A binder for this porin from a Myxococcales bacterium has to cover β-strands that mix nonpolar side chains, glycines and backbone groups in need of hydrogen-bond partners, with charged residues close by. The chemical problem is to bury the greasy surface without leaving polar groups stranded. All structures and binding effects described here are computed, and none has been measured.

Target sequence: MTIAGVASGSGTDIPADNWRPTADVGYAVSMGEMRGKINTATVQLKLEYANDVRSSAGTIAIGNTISANGMLDPTTTTDISTLRAYRFWRPVWNIIGDGTNLACCAVGGAVAVFKA

Starting binder, a 75-residue minibinder: HNSVEVAPVLPPAANPEERREQLKVMIRVLERFIKKIKFVKIVPDELKKMVIERNRAKIKELKKELKEVEKELAQ

Folding the sequences together gives this model.
């Protein structure tokens, strides 16, 4: 998946998969990879949640930030219980640029969510 | 019950060549995840098995689709 963004600070969130119903979740294990980085780019896996898929309620960061091409080992996020308050969730990629140049890269990831 | 989800790379492909490359990436990432999940200490062994089984089934589906796309491209 190729993603792009210019915004610094909080960056830009880009959907990584379809919305799915929220189960009784407690923690997550995730893994991410960046390839083909163009300009300054930092990416991070997040979980987005909502009660209405047209109206995002927020996100939880679940991966380590990735600022160079490569694949990181799995990361555990011990508390994703906020998702239980919302009907739907989906993974998203956050991309942070430098505010001026178009950050661009290919990303790949995997997320497993578990009951506490 | 237990929730086990995998987030593949999912922009819609515009053409079969893009689809082929997406499928290759998704397969590679899932194969790596299966190998690495074995070393995540917080996950109970029974849940590791569930993650592995689900991702192996998904990889099989993706490999089947990849063969179909490669066949289409060979024409």

The binder begins with its strand paired to the target's strand around Val111. Its first helix crosses target Val29, Met31 and Gly109, while the following loop and second helix meet target Phe114. Each variant is built on the best design so far, and all substitutions are in the binder.

The first variant carries Arg32Phe and Val43Glu, and is predicted to bind far less well than the starting design. Helix residue Arg32 lies against target Met31 and Met71, and loop residue Val43 against target Phe114. The variant has no reliable pose, so its contacts are unknown. A rigid ring may fit poorly between the methionines, or a carboxylate may be unwelcome beside the phenylalanine.

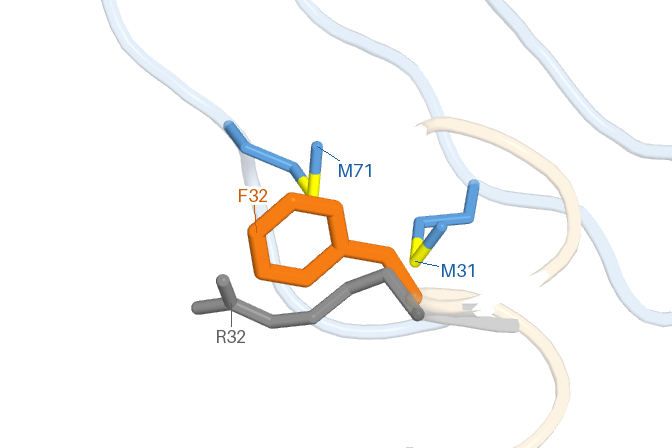
Arg32Phe is overlaid on the earlier pose near Met31 and Met71, with the old side chain gray, the new one orange and target residues blue. Only one of the repeated predictions is pictured each time, with dashes for its possible hydrogen bonds; some don't hold up in repeat predictions, and the text doesn't count them.

The Ala7Phe and Val25Thr variant shows improved predicted binding. In the strand, Ala7 reaches only target Pro91, whereas Phe7 spreads over Leu45, Pro91, Gly109, Ala110 and Val111. Helix position 25 stays peripheral: valine grazes target Arg35, and threonine also brushes Glu33 and Gly108. Added nonpolar burial is a plausible explanation, although neither substitution is tested alone. Both are carried forward.

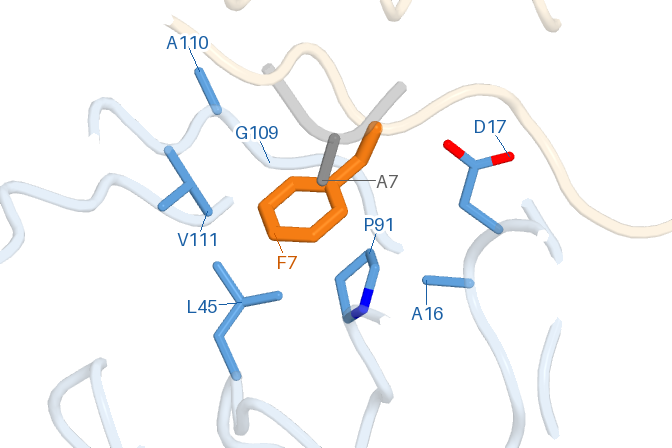
Ala7Phe is shown with target Leu45, Pro91, Gly109, Ala110 and Val111.

If you make Val9Leu and Phe33Ser, predicted binding falls sharply. Strand residue Val9 touches target Met1, and the helix's Phe33 covers target Val29, Met31, Ala110 and Ala112. No dependable pose emerges. Serine would leave much of that nonpolar patch uncovered, though the longer leucine could also contribute.

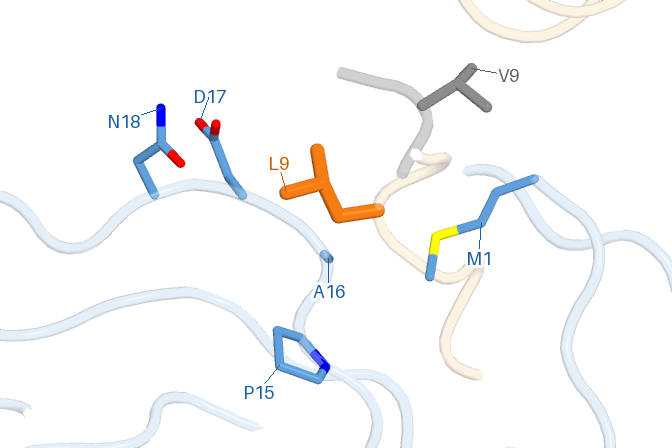
Val9Leu is superimposed on the earlier pose near target Met1, Pro15, Ala16 and Asp17.

With Ser3Glu and Phe7Trp in place, the binder is predicted to roughly match the best design so far. Near the N-terminus, Ser3's backbone hydrogen bond to target Val113 gives way to a glancing contact from glutamate. Trp7 leaves the phenylalanine's patch and only skims target Ala16 and Asp17. Binder Val4 gains contact with target Val113, while binder Glu5 loses its salt bridge to Arg20. These contacts do not explain the even result, and neither substitution is kept.

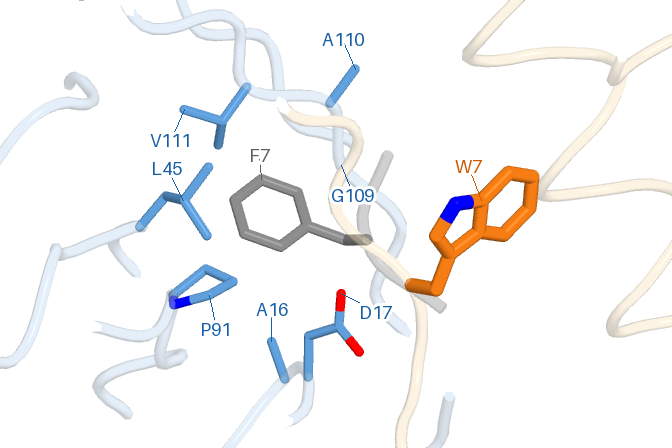
Phe7Trp is shown with target Ala16, Asp17, Leu45, Pro91 and Val111.

The variant with Leu10Phe and Val29Ala behaves in the prediction as a severely compromised binder. Loop residue Leu10 lightly touches target Met1, Ile14, Pro15 and Ala16, and helix residue Val29 rests on target Gly109. The new pose is too uncertain to read. Glycine offers no side chain, so alanine may be too short to reach it, or the ring at position 10 may crowd the loop.

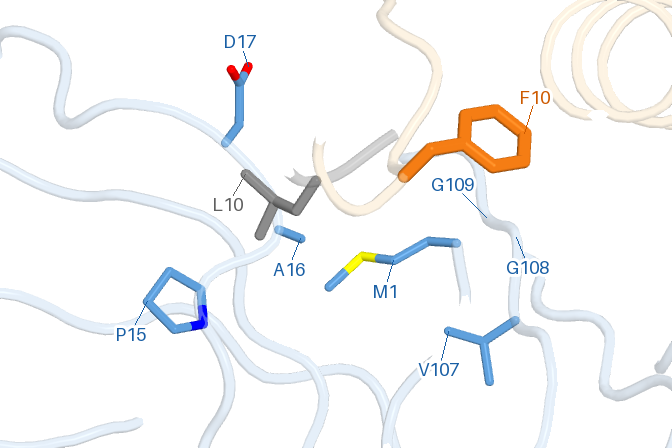
Leu10Phe is placed on the earlier pose near target Met1, Pro15, Ala16 and Asp17.

Judged against the best design so far, the Arg28Leu and Phe33Tyr variant has a far looser predicted hold. Helix residue Arg28 forms a salt bridge with target Glu33, despite lying near the like-charged Arg35, and leucine retains only a faint touch on Met71. Tyr33 keeps most of the ring's contacts and hydrogen-bonds to the backbone of target Val29 and Ala112. The lost ion pair and the cost of burying a hydroxyl are both possible causes.

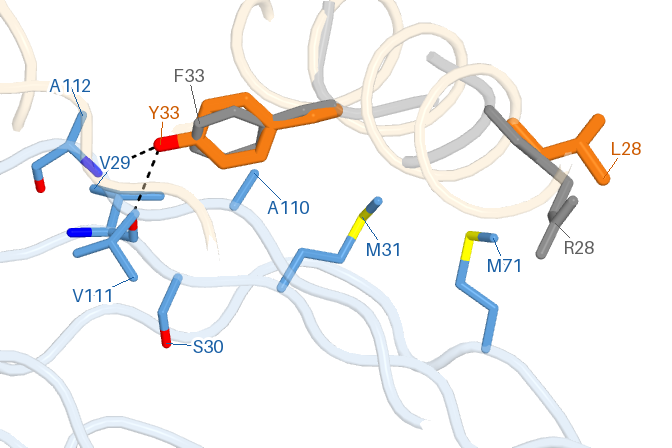
Phe33Tyr, made together with Arg28Leu, is shown with target Val29, Met31, Ala110 and Ala112.

The binder carrying Val6Thr and Arg32Lys is predicted to outperform the best design so far. Strand residue Val6 only grazes target Val111, but Thr6 hydrogen-bonds to its backbone and lies against Ala112. Threonine keeps the β-branching that suits a strand while adding a polar group, which may explain the gain. Lys32 preserves arginine's contacts with target Met31 and Met71, and binder Phe33 now also reaches Val111. Both substitutions are kept, their separate effects unresolved.

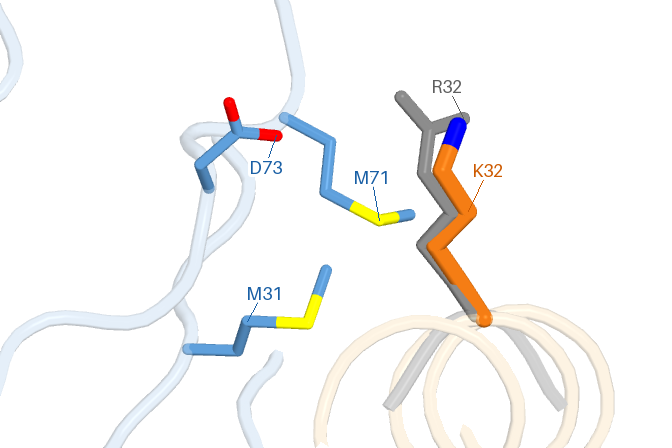
Arg32Lys is shown with target Met31, Met71 and Asp73.

The Leu10Ile and Gln22Gly variant shows stronger computed binding. Leu10, by now against target Met1 and Gly108, becomes an isoleucine that touches Gly5 and makes a backbone hydrogen bond with Ala16. In the helix, Gln22's contact with target Met1 is replaced by a slight approach to Ala4. Binder Pro11 also leaves Met1 and settles against target Gly5, Ile14 and Trp93. The pair appears to let the loop seat more closely, and both are carried forward.

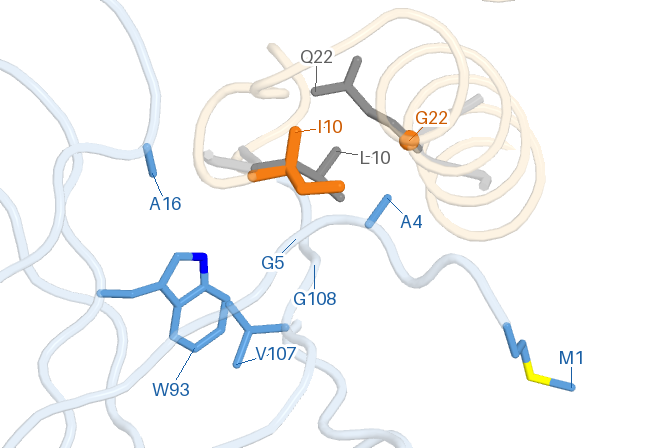
Leu10Ile and Gln22Gly are shown with target Met1, Ala4, Gly5, Ala16 and Trp93.

If you make Glu5Arg and Glu17Lys, predicted binding drops steeply. Strand residue Glu5 pairs with target Arg20 and shares a backbone hydrogen bond with Val113. Arg5 finds target Asp17 instead, but sits near the like-charged Arg20, and its backbone bond moves to Val111. In the helix, Lys17 loses the glutamate's contact with target Thr2, and binder Ile10 and Pro11 lose their links to Ala16 and Gly5. Charge reversal may be pulling the strand out of register.

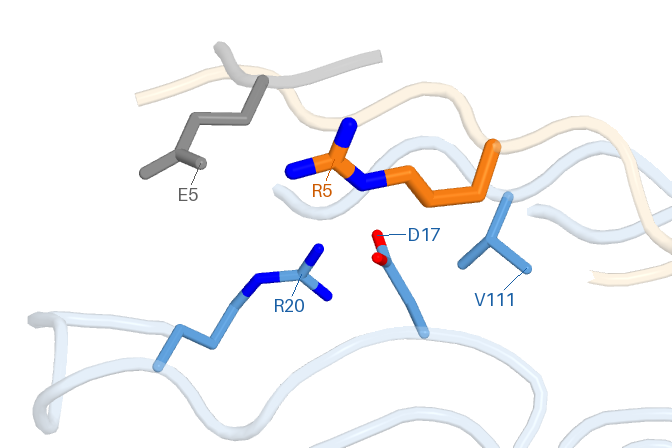
Glu5Arg is shown with target Asp17, Arg20 and Val111, with the old binder overlaid on the new pose.

With Val29Trp and Phe33Tyr in place, the binder is predicted to fall far short of the best design so far. The original helix residues cover target Gly109 and the adjoining patch around Met31 and Ala110. The variant cannot be placed with any certainty. An indole may be too bulky where valine lies so close to the target backbone, and tyrosine again brings a hydroxyl to a nonpolar patch.

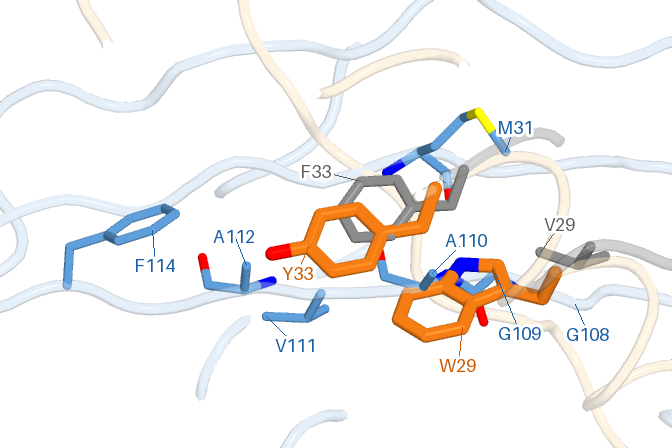
Phe33Tyr and Val29Trp are laid over the earlier pose near target Met31, Gly109, Ala110 and Ala112.

The Val29Thr and Lys36Leu variant behaves as a much weaker binder in the model. Thr29 still meets target Gly109, though with a more polar surface than valine. Helix residue Lys36 lies along target Met31 and Pro74 and forms a salt bridge with Asp73, whereas leucine keeps only Pro74. Binder Val9 and Pro11 also lose contacts. The missing charge partner is one likely cost.

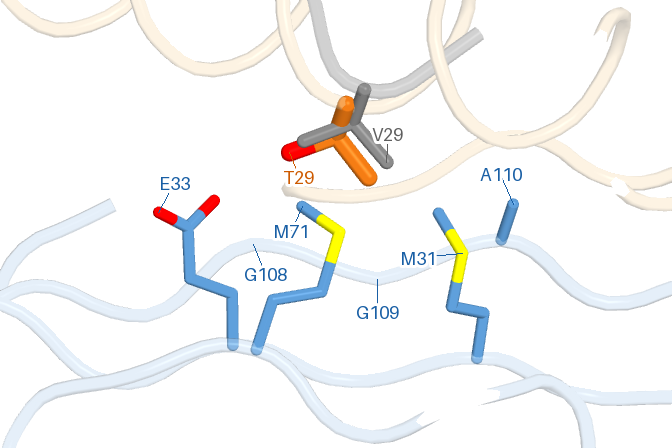
Val29Thr is shown with target Met31, Gly108, Gly109 and Ala110.

Against the best design so far, the Glu18Arg and Leu30Ile variant has a much looser predicted grip. Both positions are in the first helix. Arg18 keeps the contact with target Thr2 and adds a hydrogen bond, while Ile30 loses leucine's faint touch on Ala110. Farther away, binder Thr6 and Phe7 lose their hydrogen bonds to target Val111. Disturbed strand pairing could account for the result, but the local changes do not show how it arises.

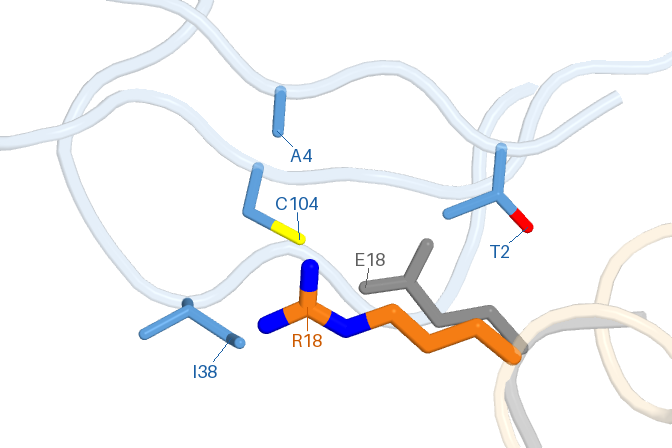
Glu18Arg is shown near target Thr2 and Ala4, with the old binder superimposed on the new pose.

The binder carrying Glu21Gln and Lys36Gln is predicted to underperform the best design so far by a wide margin. Helix residue Glu21 touches target Thr2 and Ala4, but glutamine finds no lasting partner. Gln36 touches target Met31 and Thr75 and hydrogen-bonds to Asp73, perhaps a poor substitute for the salt bridge. Binder Ile10 also loses its bond to target Ala16, and Pro11 slips from Gly5 and Ile14 toward Met1.

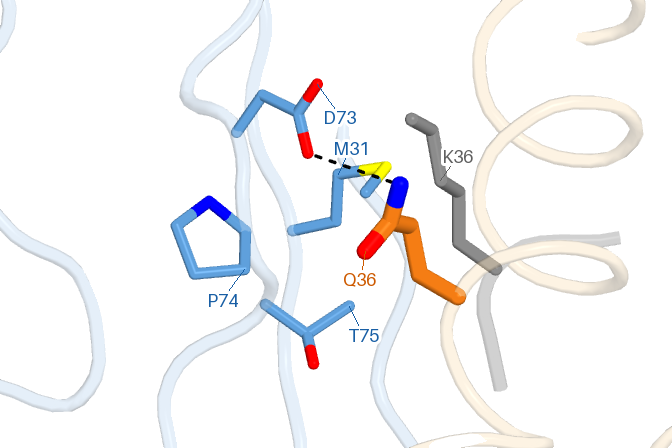
Lys36Gln is shown with target Met31, Asp73, Pro74 and Thr75.

The Pro11Phe and Val43Ala variant shows greatly reduced predicted binding. Pro11 nestles among target Gly5, Ile14, Trp93 and Val107, while Phe11 reaches only Met1. Ala43 retains target Phe114 and adds Tyr27. The whole pose shifts, and binder Thr6 loses its bond to target Val111. Proline's compact, constrained ring probably shapes the loop in a way phenylalanine cannot, though the alanine may share responsibility.

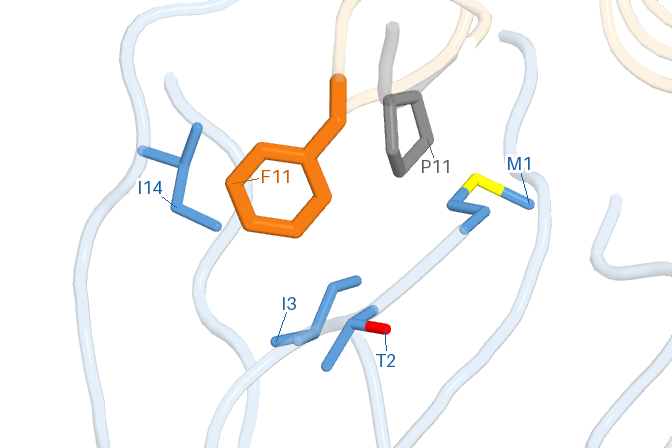
Pro11Phe is shown with target Met1, Thr2, Ile3 and Ile14, with the old binder laid over the new pose.

If you make Phe7Trp and Phe33Val, predicted binding goes down heavily. In the current pose, Phe7 lies against target Arg20, Trp89, Pro91 and Val111, and Phe33 spans target Val29, Met31 and Ala110 through Ala112. The variant yields no trustworthy arrangement. Tryptophan was tolerated earlier, so suspicion leans toward valine being too small at position 33, but the surrounding design has since changed.

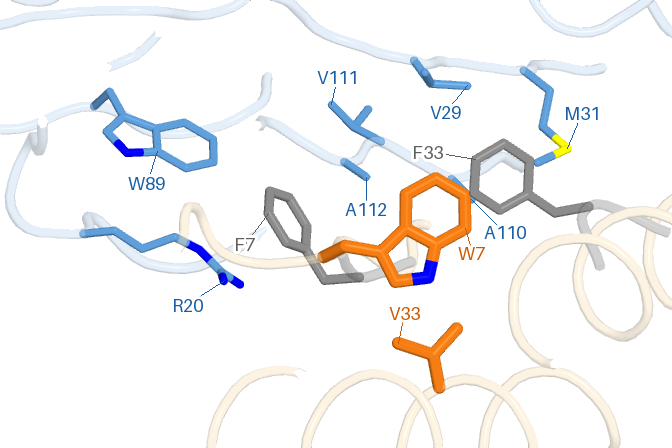
Phe7Trp and Phe33Val are overlaid on the earlier pose near target Arg20, Val29, Met31, Trp89 and Val111.

With Phe7Leu and Val29Leu in place, the binder is predicted to trail the best design so far badly. Leu7 keeps target Pro91 and the backbone bond to Val111, but trades the side-chain contacts with Arg20, Trp89 and Val111 for Asp17. Leu29 extends beyond target Gly109 to Met31 and Gly108, while binder residues 9 to 11 lose contacts. Leucine may cover too little at position 7 or take too much room at 29.

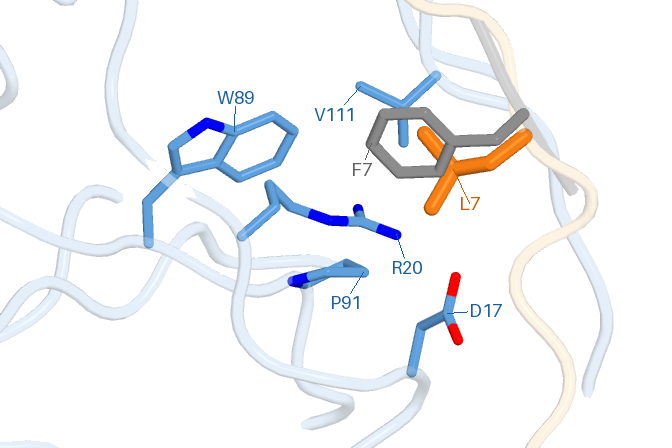
Phe7Leu is shown with target Asp17, Arg20, Trp89, Pro91 and Val111.

The Phe33Tyr and Lys36Val variant behaves as a heavily compromised binder in the prediction. Tyr33 retains the ring's contacts and again hydrogen-bonds to the backbone of target Val29 and Ala112. Val36 keeps target Pro74 but loses Met31 and the Asp73 salt bridge, and binder Val9 parts from Trp93. The added hydrogen bonds evidently do not rescue this pair.

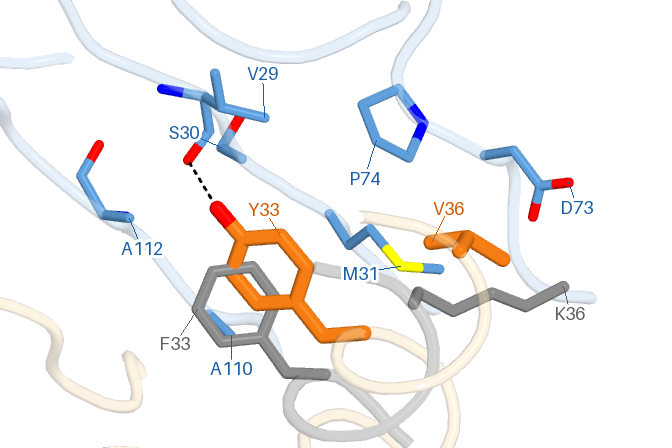
Phe33Tyr and Lys36Val are shown with target Val29, Met31, Asp73, Pro74 and Ala112.

Compared with the best design so far, the Ser3Gly and Glu18Phe variant has a far weaker predicted hold. The backbone hydrogen bond at position 3 moves from target Lys115 to Phe114, and Phe18 touches Thr2 as glutamate did. Binder Pro11 loses target Gly5 and Ile14, and binder Glu21 loses Thr2. Glycine may loosen the approach to the strand, but the local contacts scarcely explain so large a drop.

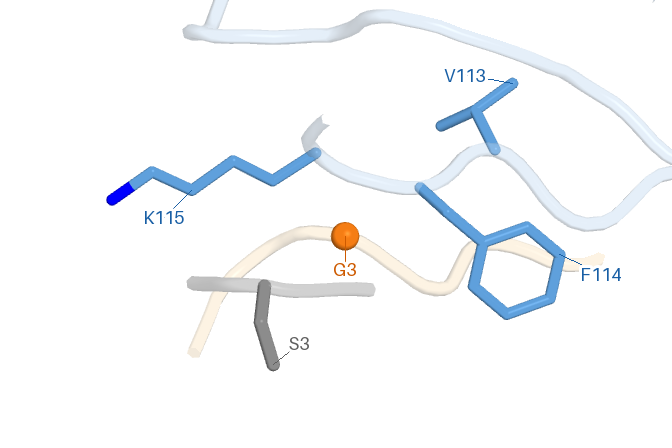
Ser3Gly is shown with target Val113, Phe114 and Lys115.

The binder carrying Val4Asp and Glu21Asn is predicted to bind much less well than the best design so far. Asp4 stays against target Phe114 and gains a backbone bond to Val113, but puts a charge where valine offered a nonpolar, strand-favoring side chain. Asn21 loses target Thr2 and Ala4, and binder Val9 loses its bond to Trp93 and its contact with Val111. Either substitution could be responsible.

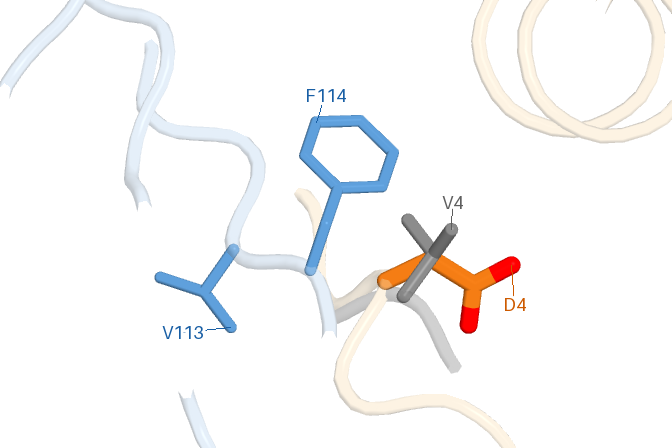
Val4Asp is shown with target Val113 and Phe114.

The best design overall combines Val6Thr, Ala7Phe, Leu10Ile, Gln22Gly, Val25Thr and Arg32Lys. It is predicted to bind far better than the starting design, with a confidently modelled interface in which Thr25 hydrogen-bonds to target Arg35.

Final binder: HNSVETFPVIPPAANPEERREGLKTMIRVLEKFIKKIKFVKIVPDELKKMVIERNRAKIKELKKELKEVEKELAQ

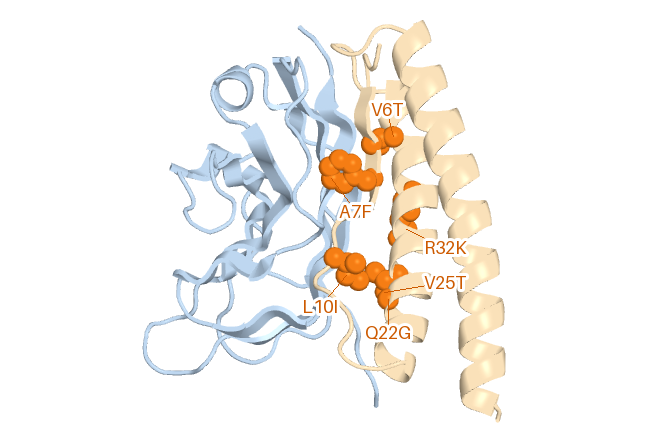
The final complex shows the target in pale blue and the binder in pale orange, with side chains that differ from the start as orange spheres.

Because every variant changes two positions, the preferences at individual sites remain inferences. The predictions favor a binder strand paired along target Gly109 to Val113, with nonpolar Val4 against Phe114, acidic Glu5 facing Arg20, Thr6 bonding to Val111, an aromatic ring at 7 and Val9 beside Trp93. They favor Ile10 and Pro11 in the following loop, with Gly22 nearby and the glutamates at 17, 18 and 21 retained near target Thr2.

On the helix, the predictions favor valine at 29 over target Gly109 and phenylalanine at 33 on the nonpolar patch. Around these sit long, positive side chains: Arg28 for target Glu33, Lys32 along the methionines and Lys36 for Asp73. Binder Val43, Leu47 and Val51 complete the nonpolar cover of target Phe114. The changes to avoid, on this evidence, are resizing or adding polarity at 29 and 33, removing or reversing the salt bridges, placing acids against target Phe114, and putting bulky rings in the loop at 10 and 11.